# Designing a minibinder against the methyltransferase RsmD

The starting design is a 67-residue minibinder with three helices. Its target is the 16S rRNA (guanine(966)-N(2))-methyltransferase RsmD from Bacillota.

Target sequence: MRIITGIAKNKPLKSLEGESVRPTTSRVKEAIFSAIQFDILERRVLDLFAGTGQLGLEAMSRGAKSCVFVDESRMAAEVIRQNIRDTGLIDNTRVVNTSAQEYLKRCDNTYDLVFIDPPYNMNVINDILCLLKNVLSDDAIVVCEHSSEISLEESVSDLELYRVYRYGITSVSIYKKGDV

Starting design: MTRLEYIKAFLEELLRKYAEGEMSRENARRTYDAIRRLERKGFDQEEKFREFIRDIRDYLEDYERNR

In silico complex, binder last:
């Protein structure tokens, strides 16, 4: 897999070994970034189930301000660090080897763009959306990748479902804060 | 390419698409909102970049006024 565009365009990314992690396809990744292309510049990014870091690194390549990569797998954390080095997207990136839930409960920073792409067969997205309540800026967007067989809630906490995009068996749901 | 060079090139391409009729009304508004976010976060500290952002905003505001 490779960075699609931006500062690190075409830089290769190392993959995780084994088949326990469902990778986002190039097609789905292109679709996500086409949908959010106007919402990346100078954003503070949180990649909560980062895997190889491909979503967070693509955002950094496209002019995001910063990215925190969270993954509970030590192997994934090492791959993310290697990919940061290989892409040269070193400034304002940090890798945290912990669960998404543990990170969010202790987080004292705010974020403008959040990716939620948990391993398939994990129905955790709703719990994560609730935990985001105190870590999002007012104009934040939250991007959830999930199976098309699952319909996410239209409202969770102070988040409202803004768009759903279907790409075969994979769907992308985008949440924004309501006007409060 | 630096991050600022990328941002400038990206915004220039968006303005070109808008001028050529290759951008939907929804995407023109999203571009305007993105420019406003850059100003609120203090991104526009360099004078040339500030002038560019202002020109894009003025262009988009004229479009909305004439819709």
């Amino acid at each position: 897999m490779r960075i699609i565009t931006g500062i690190a365009k075409n830089k290769p990314l190392k993959s995780l070994e084994g088949e326990s992690v469902r990778p986002t396809t190039s097609r789905v990744k292109e679709a996500i970034f086409s949908a959010i292309q106007f919402d990346i510049l100078e954003r503070r990014v949180l990649d909560l189930f980062a895997g190889t870091g491909q979503l967070g690194l693509e955002a950094m390549s496209r002019g995001a301000k910063s990215c925190v990569f969270v993954d509970e797998s030590r192997m994934a954390a090492e791959v993310i660090r290697q990919n940061i080095r290989d892409t040269g997207l070193i400034d304002n990136t940090r890798v945290v080897n912990t669960s998404a839930q543990e990170y969010l409960k202790r987080c004292d920073n705010t974020y403008d763009l959040v990716f939620i792409d948990p391993p398939y067969n994990m129905n955790v997205i709703n719990d994560i959306l609730c935990l985001l309540k105190n870590v999002l800026s007012d104009d934040a967007i939250v991007v959830c990748e999930h199976s098309s067989e699952i319909s996410l809630e239209e409202s969770v906490s102070d988040l409202e479902l803004y768009r759903v995009y279907r790409y075969g068996i994979t769907s992308v749901s985008i949440y924004k804060k309501g006007d409060v | 390419m630096t991050r600022l060079e990328y941002i400038k090139a990206f915004l220039e391409e968006l303005l070109r698409k808008y001028a050529e009729g290759e951008m939907s009304r929804e995407n023109a508004r999203r571009t305007y909102d993105a420019i406003r976010r850059l100003e609120r976060k203090g991104f526009d500290q360099e004078e040339k970049f500030r002038e560019f952002i202002r020109d894009i905003r003025d262009y988009l505001e004229d479009y909305e006024r004439n819709r």

Helices 1 and 2 face the target. On helix 1, the binder's R3 pairs with target E42, and its Y6 lies against target G6, I7 and R62. Binder I7, F10 and L38 gather around target L41, while binder L14, N27 and R30 meet target F38. Helix 2 also supplies salt bridges, including binder E26 to target R163 and binder R37 to target D39.

All structures and binding outcomes here come from computer prediction, with no laboratory measurement. Edits always refer to binder residues, and the starting design serves as the current lead until a candidate outranks it.

## I7->W/N27->L

Problem: What happens with I7->W on helix 1 and N27->L on helix 2?

Solution: The candidate ranks worse. The original residues touch target L41 and F38, respectively, but the edited binder has no reliable placement. Tryptophan may be too bulky here, though either edit could be responsible.

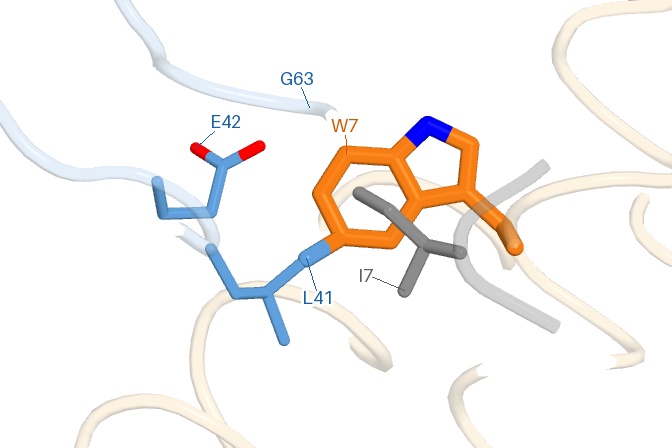
I7->W beside target L41, E42 and G63, with the old side chain gray, the new one orange and target residues blue. These views use one predicted model apiece and draw its polar contacts as dashes; some don't hold up in repeat predictions, and the text doesn't count them.

## Y6->D

Problem: How does Y6->D on helix 1 fare?

Solution: Predicted binding is far weaker. The tyrosine rests on target G6, I7 and R62, and without it the binder's position becomes uncertain. A short, charged aspartate probably cannot replace the ring's broad surface, even with an arginine nearby.

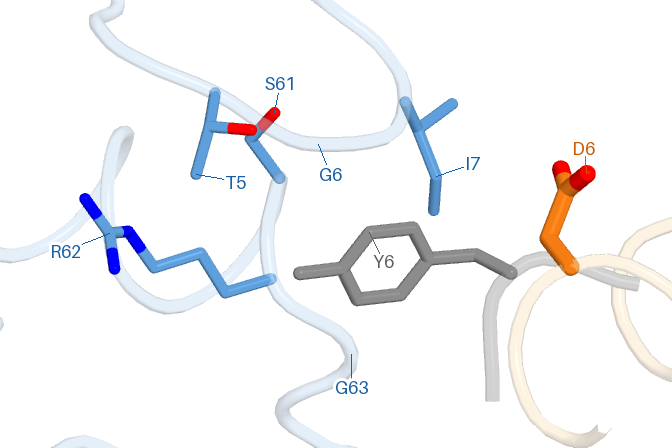
Y6->D, overlaid on the earlier pose, with target T5, G6, I7, S61, R62 and G63.

## L14->N

Problem: What does the polar edit L14->N do on helix 1?

Solution: It is predicted to bind better and becomes the current lead. Asparagine touches target F38, as leucine does. Elsewhere, binder F10 reaches F38, binder I7 reaches target E42, and binder K41 hydrogen-bonds to the E42 backbone, although binder R30 loses its salt bridge to target D39. A slight resettling of the interface may explain the gain.

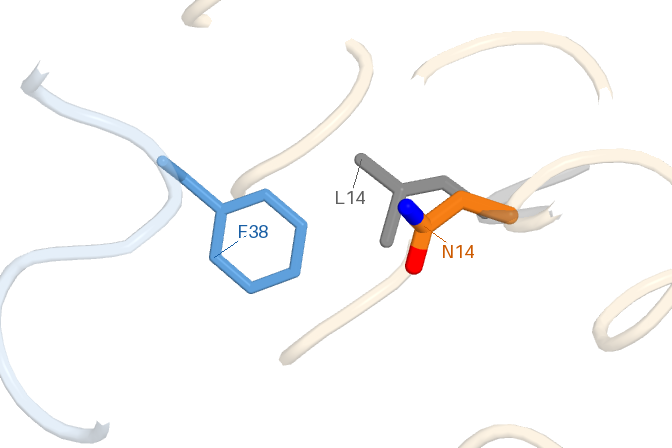
L14->N beside target F38.

## N14->R/A34->T

Problem: How does N14->R combine with A34->T on helix 2?

Solution: The pair ranks worse. Arginine still meets target F38, and threonine turns a marginal contact into a hydrogen bond to the F38 backbone and packing against target L41. However, binder T31 leaves F38, and binder R37 and R40 lose their salt bridges to target D39 and D139. These losses plausibly outweigh the gains.

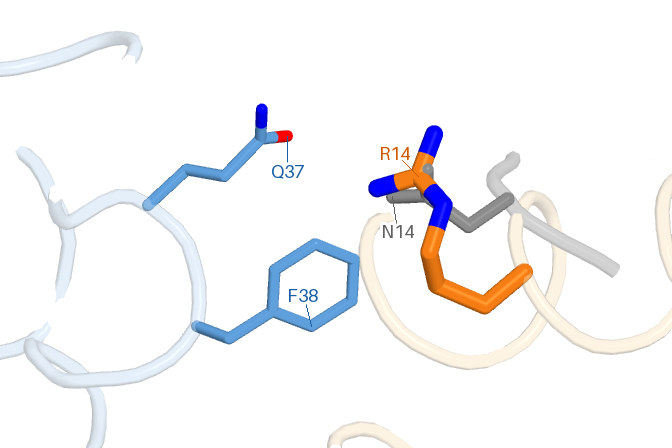
N14->R near target Q37 and F38.

## F43->Y

Problem: What comes of adding a hydroxyl with F43->Y, in the loop after helix 2?

Solution: The candidate is predicted to bind worse. Both rings lie against target E42, so the contacts leave the drop unexplained.

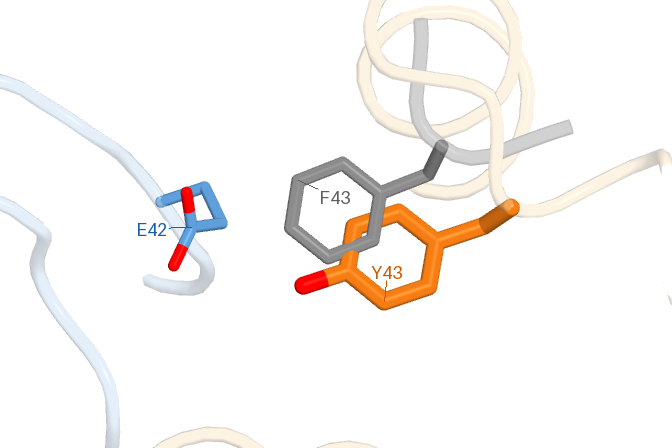
F43->Y beside target E42.

## T31->L

Problem: What is the effect of T31->L on helix 2?

Solution: It is predicted to stabilize the complex and joins the current lead. Both side chains touch target F38. Leucine offers that ring more nonpolar surface and also favors helices more than threonine does, and either property could help.

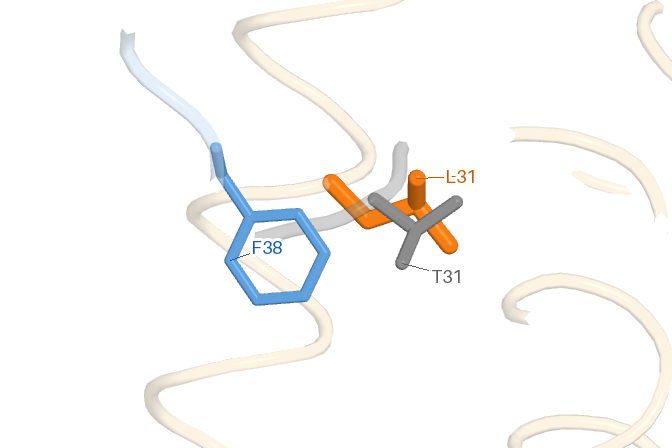
T31->L beside target F38.

## Y59->F

Problem: Does removing a hydroxyl with Y59->F on helix 3 matter?

Solution: The candidate ranks better, so F59 carries forward. Neither residue makes lasting contact with the target. Any benefit is presumably indirect, perhaps through the binder's own packing.

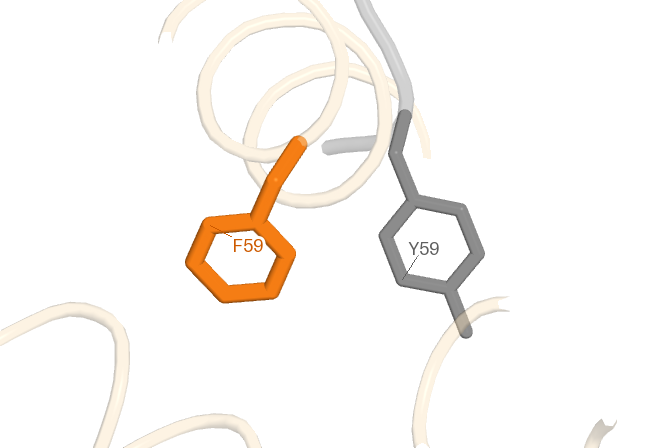
Y59->F, with the old binder overlaid on the new pose and no target residue close enough to draw.

## E47->S

Problem: How does the loop edit E47->S compare?

Solution: Predicted binding is essentially unchanged, and the current lead stands. Neither side chain holds a contact with the target, which is consistent with the charge mattering little.

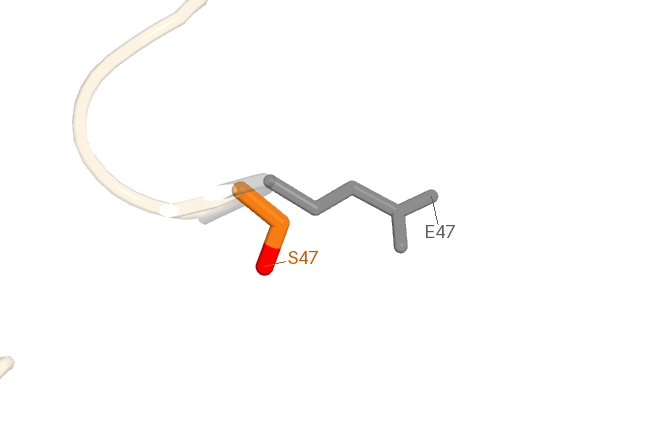
E47->S, with no target residue close enough to draw.

## N27->D/F43->Y

Problem: What happens when N27->D accompanies F43->Y?

Solution: The candidate ranks about level and is not adopted. Aspartate retains the contact with target F38. Tyrosine packs against target E42 and hydrogen-bonds to it, where phenylalanine now only grazes it. Meanwhile, binder K41 swaps its hydrogen bond to the E42 backbone for simple packing, so the changes may cancel.

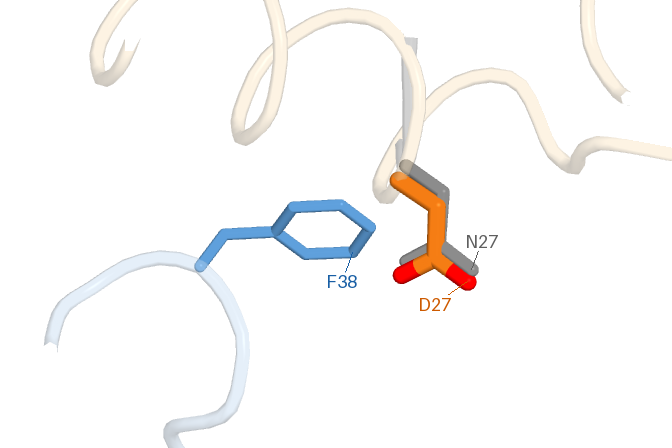
N27->D beside target F38.

## A34->Y/R37->Y

Problem: How does helix 2 take two tyrosines, A34->Y/R37->Y?

Solution: The candidate is predicted to bind much worse. Y34 gains packing against target F38 and L41. But Y37 only brushes target L41, E42 and R43, giving up the arginine's salt bridge to target D39 and hydrogen bond to the F38 backbone. Binder F10 also loses target L41, and binder I7 and L38 lose target E42. Lost polar bonds, crowding by Y34, or both could be responsible.

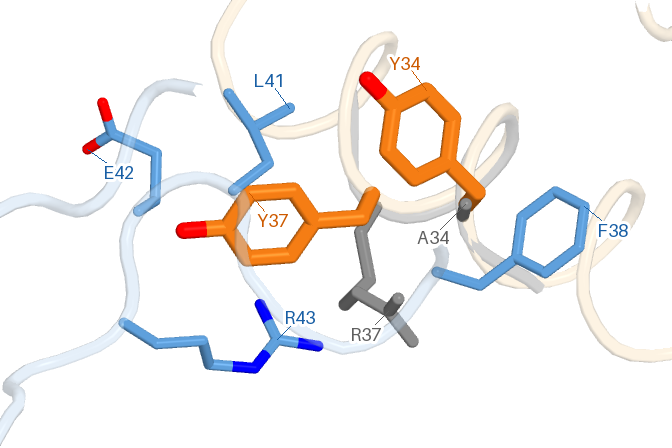
A34->Y/R37->Y near target F38, L41, E42 and R43, with the old binder overlaid on the new pose.

## E61->D

Problem: What does shortening an acidic side chain with E61->D do on helix 3?

Solution: The ranking hardly moves, and E61 stays. The edit preserves the charge at a position that does not engage the target.

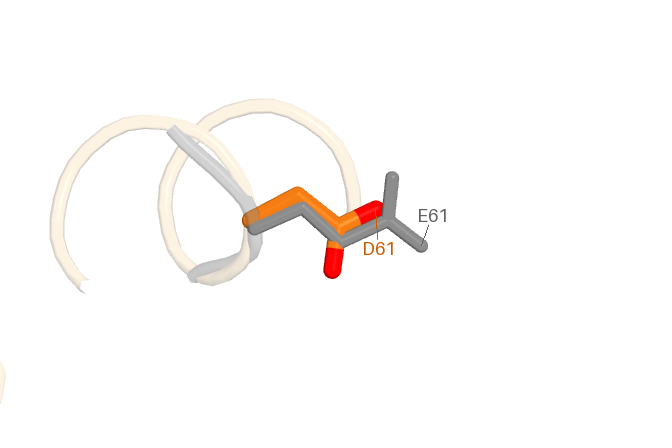
E61->D, with no target residue close enough to draw.

## N27->D

Problem: How does N27->D fare alone?

Solution: Predicted binding is about the same, so N27 remains. The two similarly shaped residues both touch target F38, suggesting that this contact tolerates a negative charge.

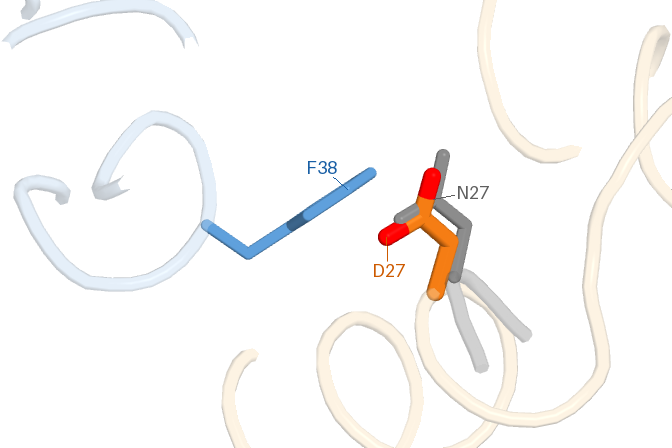
N27->D next to target F38.

## Y6->W

Problem: What follows from the larger ring of Y6->W?

Solution: It ranks alongside the current lead without replacing it. Tryptophan keeps the tyrosine's contacts with target G6 and R62, adds target T5 and I7, and hydrogen-bonds to the R62 backbone. Given the aspartate result, this site seems to favor an aromatic ring, with no evident reward for extra size.

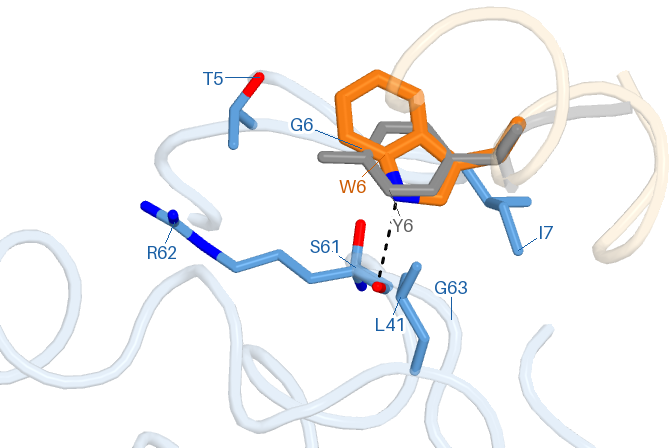
Y6->W among target T5, G6, I7, L41, S61, R62 and G63.

## I7->M/N14->I

Problem: What is the result of I7->M/N14->I on helix 1?

Solution: The pair is predicted to destabilize the complex sharply. Position 7 still touches target L41 and E42, and position 14 still touches target F38, so the contacts do not account for it. Side-chain shape may matter, but the two edits cannot be separated.

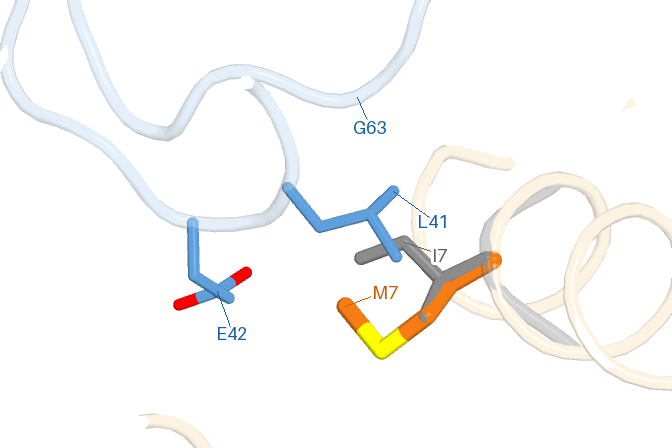
I7->M near target L41, E42 and G63.

## F10->A/L38->F

Problem: What if F10->A removes a ring from helix 1 while L38->F adds one to helix 2?

Solution: The candidate ranks far worse. Alanine loses the contacts with target F38 and L41, and the new phenylalanine keeps target E42 but misses L41. Binder R3 also leaves target G63, binder N14 leaves target F38, and binder K41 loses its backbone hydrogen bond to target E42. A new salt bridge from binder R37 to target D139 apparently cannot offset the thinner hydrophobic packing.

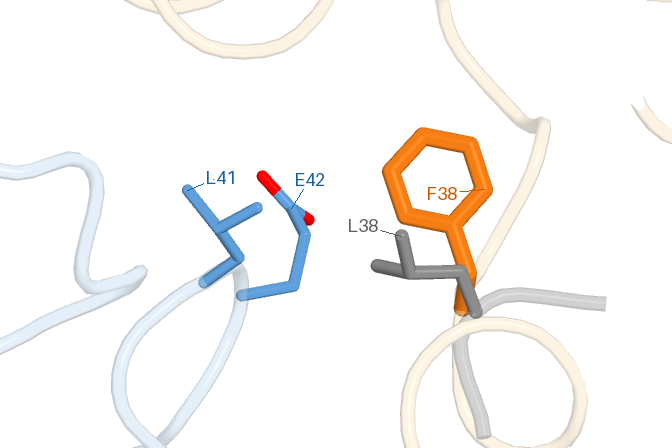
L38->F near target L41 and E42.

## L4->R/F49->D

Problem: What happens when L4->R on helix 1 and F49->D in a loop replace hydrophobic residues with charged ones?

Solution: Predicted binding is stronger, and both edits enter the current lead. Neither position contacts the target steadily before or after, and binder R40 even loses its salt bridge to target D139. The effect is probably indirect and cannot be assigned to either edit.

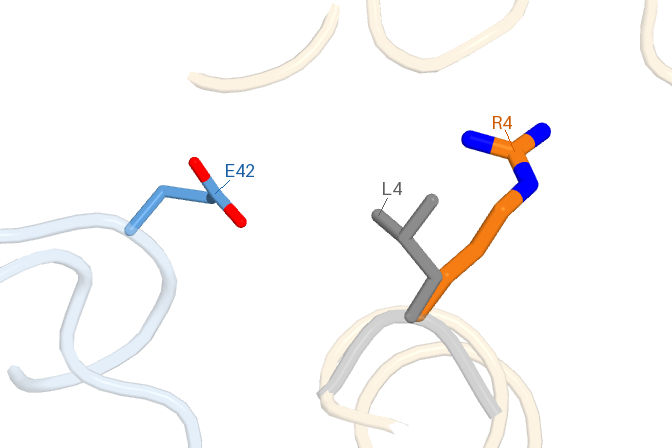
L4->R with target E42.

## E47->S

Problem: Does E47->S behave differently with R4 and D49 present?

Solution: It again ranks about the same and is left out. Position 47 still makes no lasting target contact. The salt bridge from binder R40 to target D139 returns, suggesting that this pairing contributes little.

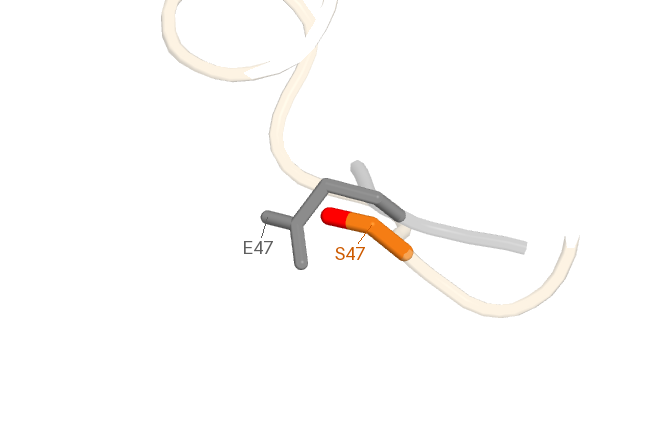
E47->S, with no target residue near enough to show.

## What the predictions favor against RsmD

The best design carries L4->R/L14->N/T31->L/F49->D/Y59->F. It ranks far better than the start, and its interface is predicted with confidence.

Final design: MTRREYIKAFLEENLRKYAEGEMSRENARRLYDAIRRLERKGFDQEEKDREFIRDIRDFLEDYERNR

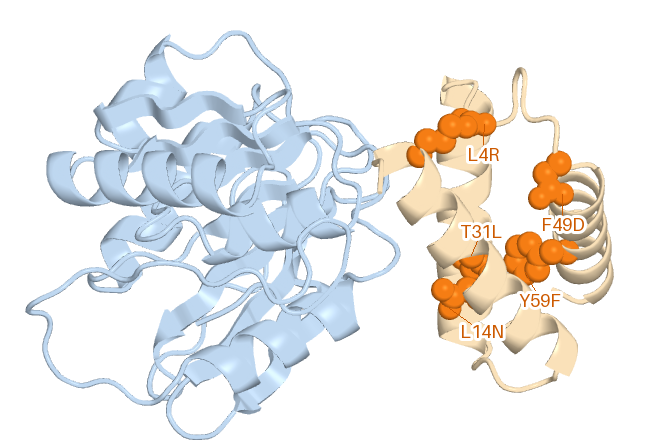
The final complex, with the target pale blue, the binder pale orange and side chains that differ from the start as orange spheres.

The predictions favor a closely fitted cover over target F38 and L41. Binder F10 spans both, while the aliphatic I7 and L38 pack against target L41 and E42. Around target F38, the favored residues are leucine at binder position 31 and the small, polar asparagine at 14, with asparagine or aspartate at 27. Binder position 6 needs an aromatic ring, tyrosine or tryptophan, against target G6 and R62.

Salt bridges border this packing: binder R3 with target E42, binder E26 with target R163, and binder R37 with target D39. R37 also hydrogen-bonds to the backbone of target F38. None of these is tested alone. Away from the interface, the predictions favor F59 and the R4/D49 pair.

They disfavor aspartate at binder position 6 and find no benefit in tyrosine at 43. Paired edits that replace binder I7, F10 and L38, or R37, or that enlarge A34, all rank worse, although individual blame is uncertain. Extra contacts alone do not ensure stronger predicted binding, especially when they come at the cost of existing ones around target F38 and L41.